# An antibody Fv against a BppU N-terminal domain-containing protein

The binder covers a surface of strands and loops on its target, a BppU N-terminal domain-containing protein. Lysines, acidic residues and a pair of loop asparagines share this surface with several hydrophobic side chains.

Target: MDEVQLTKGDSLNFIFEIEETKQDLESCFFTCVKNKGDTNYAFIKSLNNGIKKVKTTGNSVIYSVRVAPEDTKNLDGTEYFAELKIKIDNDVFTPFQIILKFIDSIYKGVV

Starting Fv: VH: QVQLVESGAEVKKPGSSVKVSCKASGGDFPFLDFSWVRQAPGRGLEWMGRFNVPTGTTNYAQNFPGRVTITADKSTSTVYMELRSLTSDDTAVYYCARVLANNILDVWGQGTMVTVSS VL: AIRMTQSPSTLSASVGDRVTITCRASQTIEDFLAWYQQKPGKAPKLLIYDADTLKSGVPSRFSGSGSGTEFTLTISSLQPDDFATYYCQQGYDEDQVTFGQGTRLEIK

Co-folded model of the target and the binder:
């Protein structure tokens, strides 16, 4: 499982591409939990709640995901599990799962 | 094709509440996202809020502080909007709409007229 | 909340005219802009989304352009069916969706 290191309270923006379709996603979720199997999310992103459609290019559609400072600044752990899940053509896929490794900010002030 | 059918017109007294229903068909309801939009007679469109069925997440317009609740019933494929503490300024047509990416409202209900009078 | 300002508020035109309606946002909304048409007694109808993408089934005389804060809806050759009120809508702010105040297109 891939690992991504982040500073708590930083912004993270990333994109994903759905290849070989011009069809919009029916739904998608970027979910983050402290422990696998948790039902209380540390944060969740969905269409129009942190996930935006950016562009259609050729035979693909590009989406962006924003993890905001408020999603991570108060997390009490350092290692979290996240996944992207999508629904398209009545099918459900999990394109990737990652480990989010959070470190504390050196700057302790308000931003 | 998603189709949205709203409940019938209502006449309400000031101070009461109204709950408008929006039944969806032709789509996969547990994966849908909905908004409510109202329009007073002769006026423009006013967004009221959004309900994401998959996550239960809600967003409410700041123009209705504490007065709007949007809920869903998956067993009947129905979304509800409740507006509390009605005044005559709340006389309007209330629309439900299916929401796609970037808050696009691509399918609309036929609208529900709510009249608030003493 | 992001303010959406349409101009003109009312536009009179004749069949066959080229018509342009402008929508301005109080801050950048990138290309997250939709246009709706509404006739009296009817629900709004989506025409254009993502600033310039025509919804399926909408006549090709309709077009949209713009990005950032300035957007236009153009009808290249006005038809009798096009007399209606037009609204722009930003979808950039996920917490507070807003519409323009509307532009009423009337027959001259």
């Amino acid at each position: 499982m891939d690992e991504v290191q982040l500073t708590k309270g930083d912004s993270l923006n990333f994109i994903f591409e759905i290849e070989e379709t011009k069809q919009d996603l029916e739904s998608c979720f970027f979910t983050c939990v402290k422990n696998k199997g948790d039902t209380n999310y540390a944060f969740i992103k969905s269409l129009n709640n942190g996930i935006k459609k950016v562009k259609t290019t050729g035979n693909s559609v590009i989406y962006s995901v924003r993890v905001a400072p408020e999603d991570t600044k108060n997390l009490d752990g350092t290692e979290y599990f996240a996944e992207l899940k999508i629904k398209i053509d009545n099918d459900v896929f999990t394109p990737f799962q990652i480990i989010l490794k959070f470190i504390d900010s050196i700057y302790k002030g308000v931003v | 094709q998603v189709q949205l059918v709203e409940s019938g017109a209502e006449v309400k007294k000031p101070g009461s509440s109204v709950k408008v229903s929006c039944k969806a068909s032709g789509g996969d309801f547990p994966f849908l996202d909905f908004s409510w939009v109202r329009q007073a007679p002769g006026r423009g469109l006013e967004w009221m809020g959004r309900f994401n069925v998959p996550t239960g997440t809600t967003n409410y317009a700041q123009n209705f502080p504490g007065r709007v609740t949007i809920t869903a019933d998956k067993s009947t494929s129905t979304v509800y909007m409740e507006l509390r503490s009605l005044t005559s300024d709340d006389t309007a047509v209330y629309y439900c709409a299916r929401v796609l990416a970037n808050n696009i409202l691509d399918v609309w209900g036929q609208g529900t007229m709510v009249t608030v009078s003493s | 909340a992001i303010r959406m300002t349409q101009s003109p508020s009312t536009l009179s035109a004749s069949v066959g005219d080229r018509v342009t309606i402008t929508c301005r946002a109080s801050q950048t909304i990138e290309d997250f802009l939709a246009w709706y048409q509404q006739k009296p007694g009817k629900a709004p109808k989506l025409l254009i989304y993502d600033a310039d993408t025509l919804k399926s089934g909408v006549p090709s005389r309709f077009s949209g352009s713009g990005s950032g804060t300035e957007f236009t809806l153009t009808i290249s050759s006005l038809q009798p069916d096009d007399f209606a009120t037009y609204y722009c809508q930003q979808g950039y702010d996920e917490d507070q969706v807003t519409f323009g105040q509307g532009t009423r297109l009337e027959i001259k």

Every structure and binding outcome here comes from calculation, not experiment. Binder residues are marked HC (heavy chain) or LC (light chain) and numbered sequentially along each chain; unmarked residues belong to the target.

## 1. HC Leu32→Tyr + HC Thr55→Ser + HC Ile104→Arg

HC Thr55 rests against Phe29 and Ile44, while the other two residues have no steady target contact. Predicted affinity rises over the start, making this mutant the current lead.

HC Arg104 forms a salt bridge with Asp24 despite lying near Lys53, HC Ser55 hydrogen-bonds to Asn49, and HC Tyr32 grazes Glu26 and Lys87. The new polar contacts may help, but no swap is isolated.

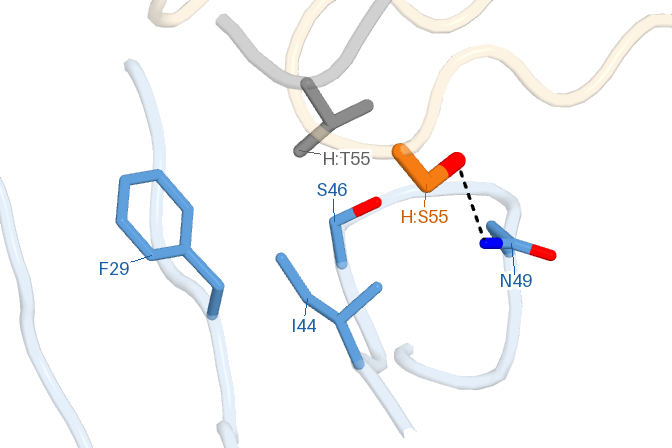
HC Thr55→Ser, old side chain gray and new orange, with target Phe29, Ile44, Ser46 and Asn49 in blue. Throughout, dashed lines are the polar contacts of just the one model drawn; some don't hold up in repeat predictions, and the text doesn't count them.

## 2. HC Phe31→Trp + HC Thr57→Ile

HC Phe31 lies against Ser27, Phe29, Lys87 and Val92; HC Thr57 brushes Asn49. The calculation favors the pair, and both swaps carry forward.

HC Trp31 additionally reaches Lys85, and HC Ile57 grazes Ile44 too. Broader packing may outweigh hydrogen bonds lost to Ser46 and Asn49.

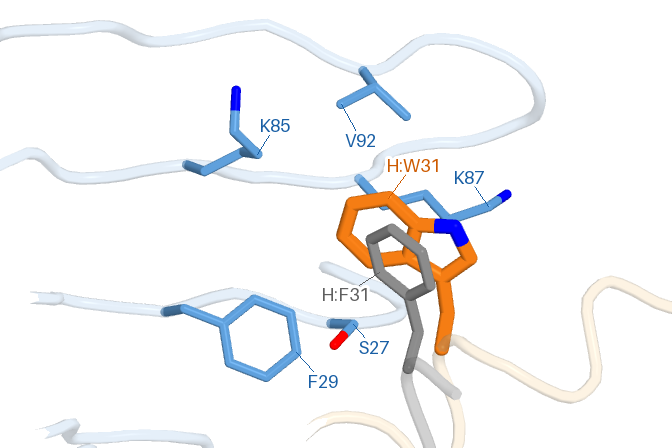
HC Phe31→Trp with Ser27, Phe29, Lys85, Lys87 and Val92.

## 3. HC Asn52→Tyr + HC Asn102→Glu

HC Asn52 skims Phe29, Ser46 and Asn49; HC Asn102 hydrogen-bonds to Asn48 and the Lys53 backbone. This mutant is predicted to bind worse and is dropped.

HC Glu102 pairs with Lys53 but approaches the like-charged Asp24. HC Tyr52 bonds to the Asn48 backbone, while HC Arg50 loses that bond. Either repulsion or displacement could be responsible.

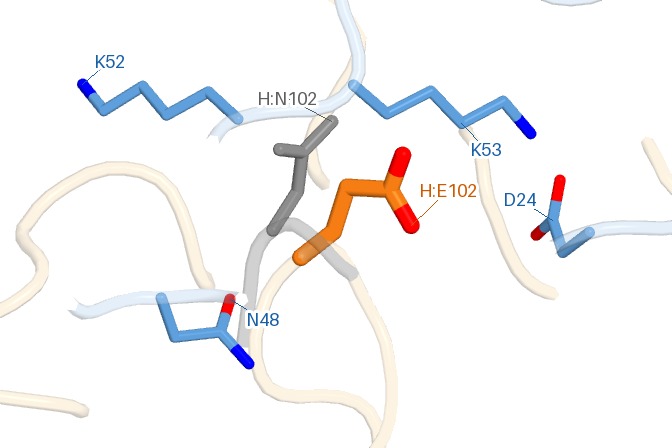
HC Asn102→Glu with Asp24, Asn48, Lys52 and Lys53.

## 4. HC Asp28→Glu + HC Asn59→Thr + LC Glu94→Met

HC Asp28 salt-bridges Lys87, and HC Asn59 brushes Asn49. LC Glu94 contacts Asn48, Asn49 and Lys52 and hydrogen-bonds to the Gly50 backbone. Computed binding goes down, so the current lead stays.

The salt bridge and the Gly50 bond both disappear, and HC Thr59 makes no steady contact. These polar losses probably contribute.

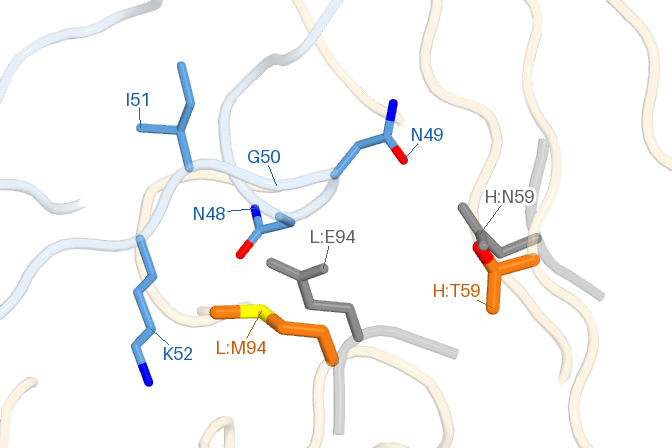
LC Glu94→Met + HC Asn59→Thr beside Asn48 through Lys52.

## 5. HC Asn52→Ile

HC Asn52 has only glancing contact with Phe29, Ser46 and Asn49. Predicted affinity is about unchanged, and the swap is not kept.

Isoleucine settles against Asn49 while HC Asn102 loses its packing against Lys53, perhaps an even trade.

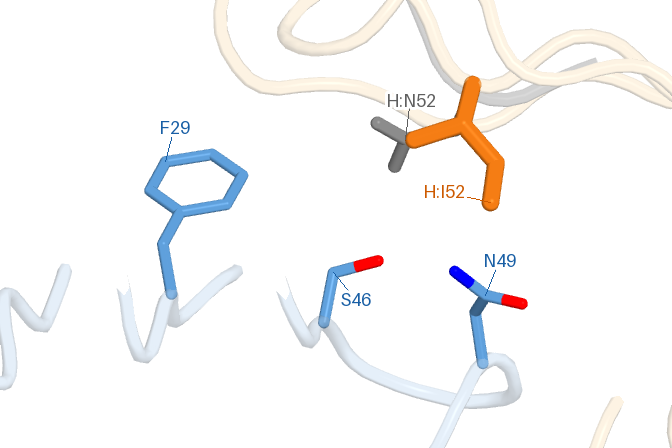
HC Asn52→Ile with Phe29, Ser46 and Asn49.

## 6. HC Val99→Gln + LC Glu94→Val

HC Val99 grazes Asn48; LC Glu94 lies along the Asn48 loop and reaches Lys52. The calculation strongly disfavors this mutant, which is discarded.

HC Gln99 still grazes Asn48, but LC Val94 loses the Gly50 bond and nearly all its packing. The short, nonpolar valine is the likelier cause.

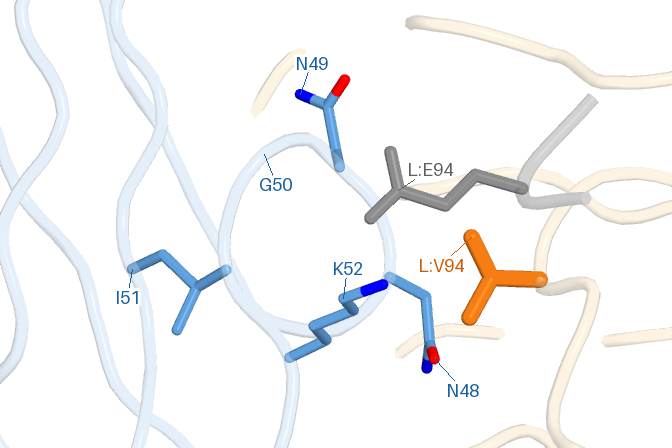
LC Glu94→Val beside Asn48 through Lys52.

## 7. HC Asn103→Pro + HC Arg104→Ile + LC Glu94→Tyr

The HC Asn103 backbone bonds to Asn48, HC Arg104 pairs with Asp24, and LC Glu94 bonds to Gly50. Predicted affinity falls sharply, leaving the current lead in place.

The mutant cannot be placed reliably on the target, so contacts offer no explanation. Proline's missing backbone NH and the removal of two charges are possible causes.

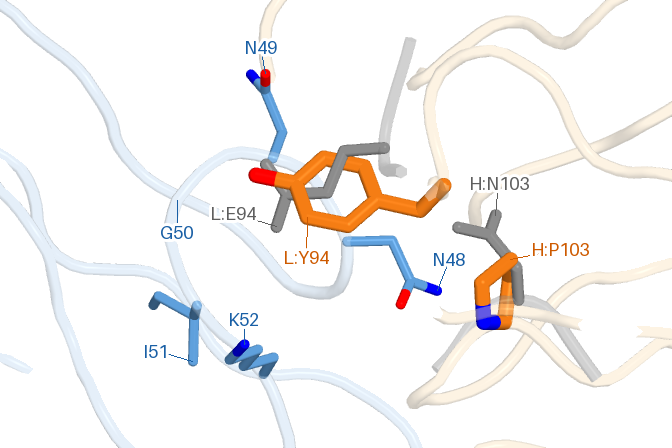
LC Glu94→Tyr + HC Asn103→Pro beside Asn48 through Lys52.

## 8. HC Arg50→His + HC Arg104→Ala + LC Phe32→Asp

HC Arg50 hydrogen-bonds to Asn48 and Asn49, HC Arg104 pairs with Asp24, and LC Phe32 leans on Lys52. The swaps are predicted to destabilize the complex greatly and are dropped.

LC Asp32 gains a salt bridge to Lys52, but HC His50 scarcely reaches Asn48 and HC Ala104 loses Asp24. One new charge pair apparently cannot replace both arginines.

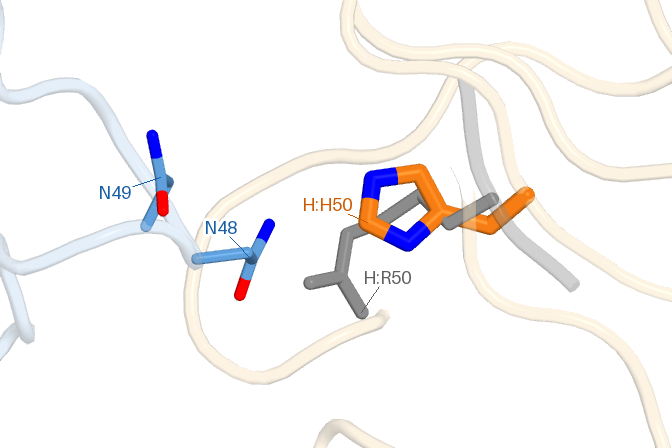
HC Arg50→His with Asn48 and Asn49.

## 9. HC Pro54→Tyr

HC Pro54 sits against Phe29. The mutant is predicted to bind better and becomes the current lead.

Tyrosine covers both Phe29 and Ile44. This lone swap earns the credit, probably because its ring buries more of that hydrophobic patch.

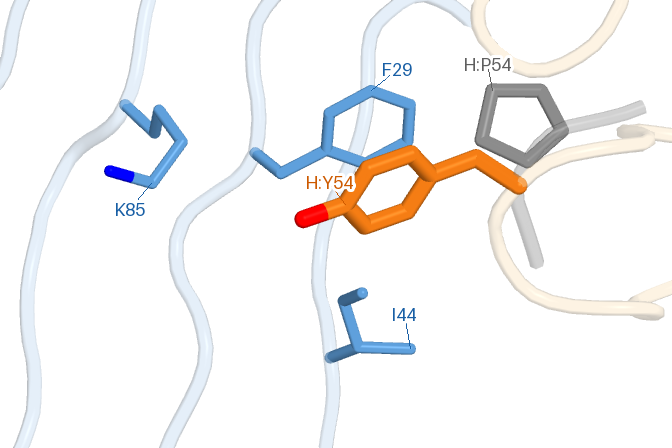
HC Pro54→Tyr with Phe29, Ile44 and Lys85.

## 10. HC Arg50→Tyr + HC Leu100→Arg

HC Arg50 bonds to the Asn48 backbone, and HC Leu100 bonds to Asn48 through its own backbone. Predicted affinity falls; neither swap is kept.

HC Tyr50 bonds to the Leu47 backbone instead, while HC Arg100 adds contacts with Leu25 and Glu26. The lost HC Arg50 bond may matter more than these gains, echoing mutants 3 and 8.

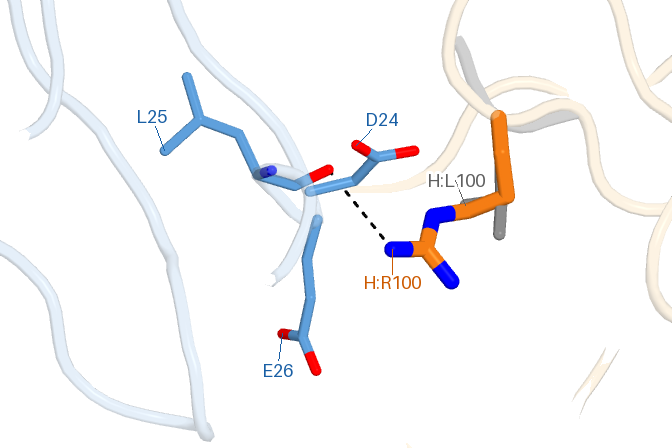
HC Leu100→Arg with Asp24, Leu25 and Glu26.

## 11. HC Trp31→Tyr + HC Asp33→Glu

HC Trp31 spans Phe29, Lys85, Lys87 and Val92, its backbone bonded to Ser27; HC Asp33 hydrogen-bonds to Asn48. Computed binding goes up, and this mutant takes over as the current lead.

Both hydrogen bonds persist, yet HC Tyr31 gives up Phe29 and Lys85. The contacts do not explain the gain.

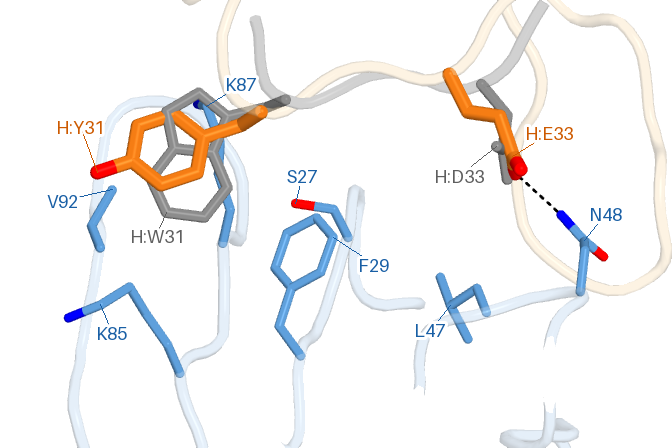
HC Trp31→Tyr + HC Asp33→Glu with Ser27, Phe29, Asn48, Lys85, Lys87 and Val92.

## 12. HC Tyr54→Lys

HC Tyr54 covers Phe29 and Ile44. The swap is disfavored by the calculation, so tyrosine stays.

Like the original proline, lysine rests on Phe29 alone, supporting the inference that covering Ile44 helps.

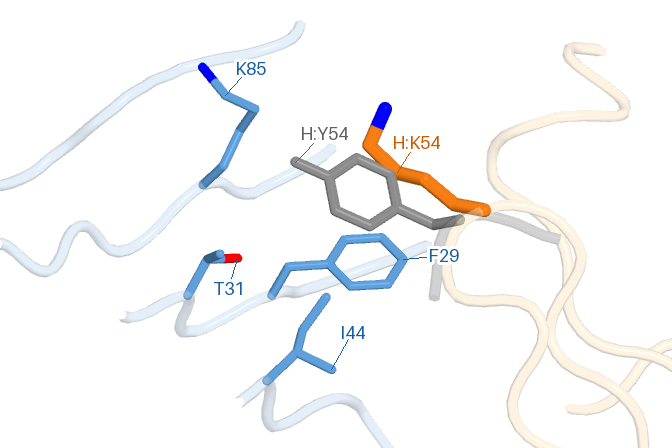
HC Tyr54→Lys with Phe29, Thr31, Ile44 and Lys85.

## 13. HC Val99→Pro + LC Phe32→His

HC Val99 brushes Asn48, and LC Phe32 leans on Lys52. Computed binding holds roughly level, and the current lead remains.

HC Pro99 stays marginal, and LC His32 only skims Lys52 and Lys53. A new bond from the LC Tyr92 backbone to Lys52 may compensate.

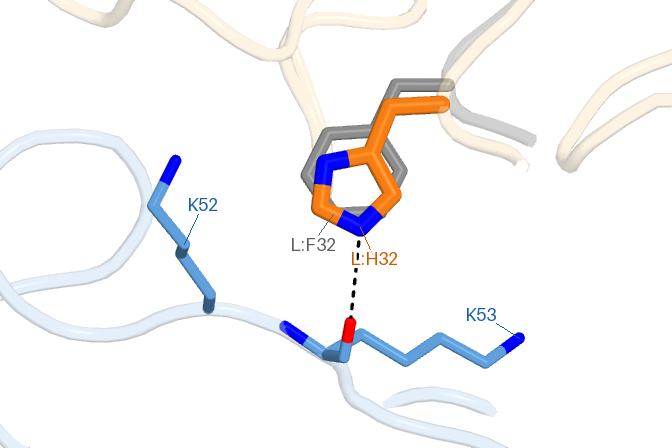
LC Phe32→His with Lys52 and Lys53.

## 14. LC Tyr49→Ile

This framework tyrosine lightly touches Asp24 and Lys53. The mutant is predicted to bind about equally well and is not adopted.

Isoleucine makes the same faint contacts, suggesting that the ring contributes little here.

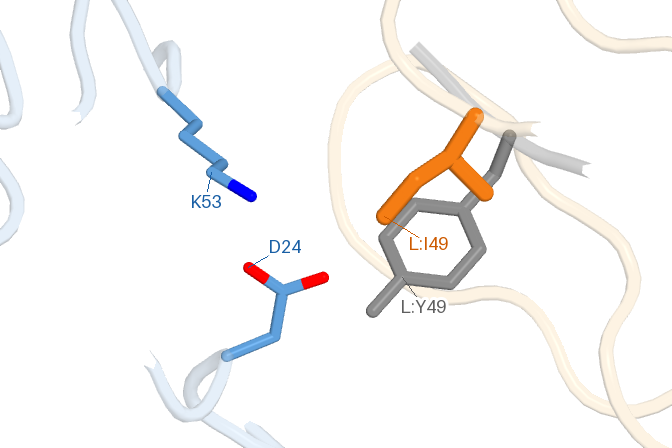
LC Tyr49→Ile with Asp24 and Lys53.

## 15. HC Arg98→Val + LC Tyr92→Trp

HC Arg98, in CDR-H3, salt-bridges Glu26; LC Tyr92 grazes Lys52. Computed binding goes down steeply, and both swaps are discarded.

No dependable model of the complex emerges. Valine cannot form the salt bridge, but that explanation remains tentative.

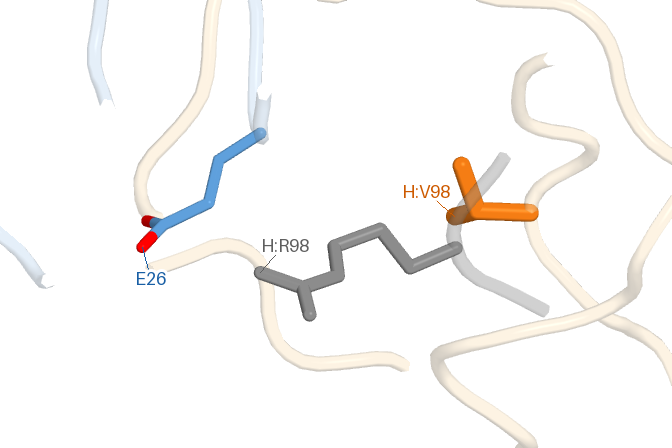
HC Arg98→Val with Glu26.

## 16. HC Arg98→Asn + HC Asn103→His + LC Tyr49→His

HC Arg98 pairs with Glu26, HC Asn103 holds Asn48, and LC Tyr49 skims Asp24 and Lys53. This mutant is predicted to bind far worse and is set aside.

Both histidines preserve the earlier contacts, whereas HC Asn98 loses Glu26. Together with mutant 15, this points to the salt bridge as the likely cost.

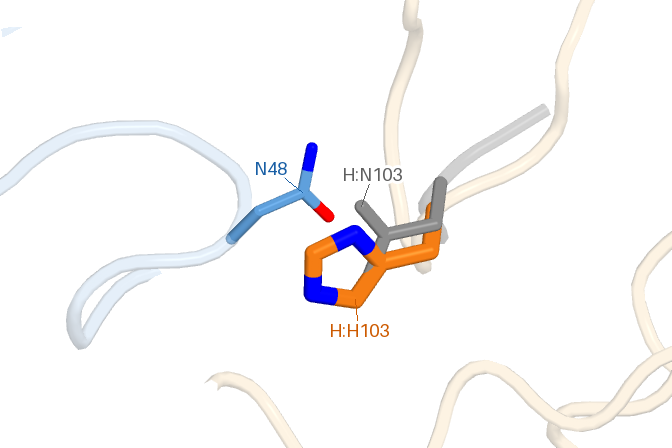
HC Asn103→His with Asn48.

## What this target wants

Mutant 11 is the best design, predicted to bind far better than the start. It carries HC Phe31→Tyr + HC Leu32→Tyr + HC Asp33→Glu + HC Pro54→Tyr + HC Thr55→Ser + HC Thr57→Ile + HC Ile104→Arg.

Final Fv: VH: QVQLVESGAEVKKPGSSVKVSCKASGGDFPYYEFSWVRQAPGRGLEWMGRFNVYSGITNYAQNFPGRVTITADKSTSTVYMELRSLTSDDTAVYYCARVLANNRLDVWGQGTMVTVSS VL: AIRMTQSPSTLSASVGDRVTITCRASQTIEDFLAWYQQKPGKAPKLLIYDADTLKSGVPSRFSGSGSGTEFTLTISSLQPDDFATYYCQQGYDEDQVTFGQGTRLEIK

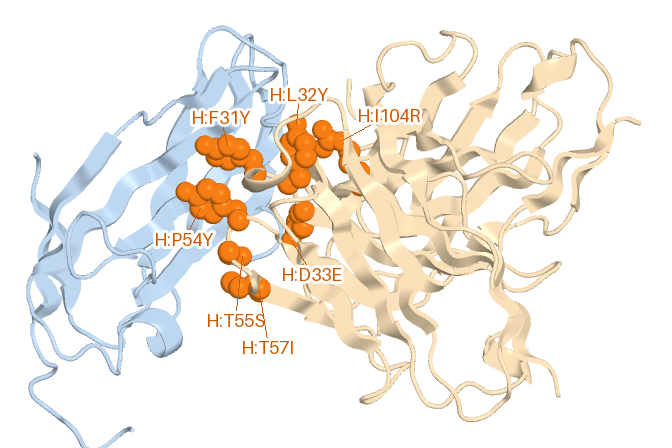
The final complex, target pale blue and binder pale orange, with side chains changed from the start as orange spheres.

The predictions favor hydrogen bonds surrounding Asn48, supplied by HC Glu33, HC Arg50 and the backbones of HC Leu100, HC Asn102 and HC Asn103, with LC Glu94 holding nearby Gly50. They also favor complementary charges: HC Arg98 with Glu26, HC Arg104 with Asp24, HC Asp28 with Lys87, and LC Asp50 with Lys53.

Aromatic rings suit the strands, with HC Tyr31 over Lys87 and Val92 and HC Tyr54 over Phe29 and Ile44. The latter is the best-supported preference, since single swaps place tyrosine above both proline and lysine.

The calculation argues against replacing the three interface arginines or LC Glu94, although those swaps always come with others. New contacts elsewhere do not make up for such losses in any mutant tried.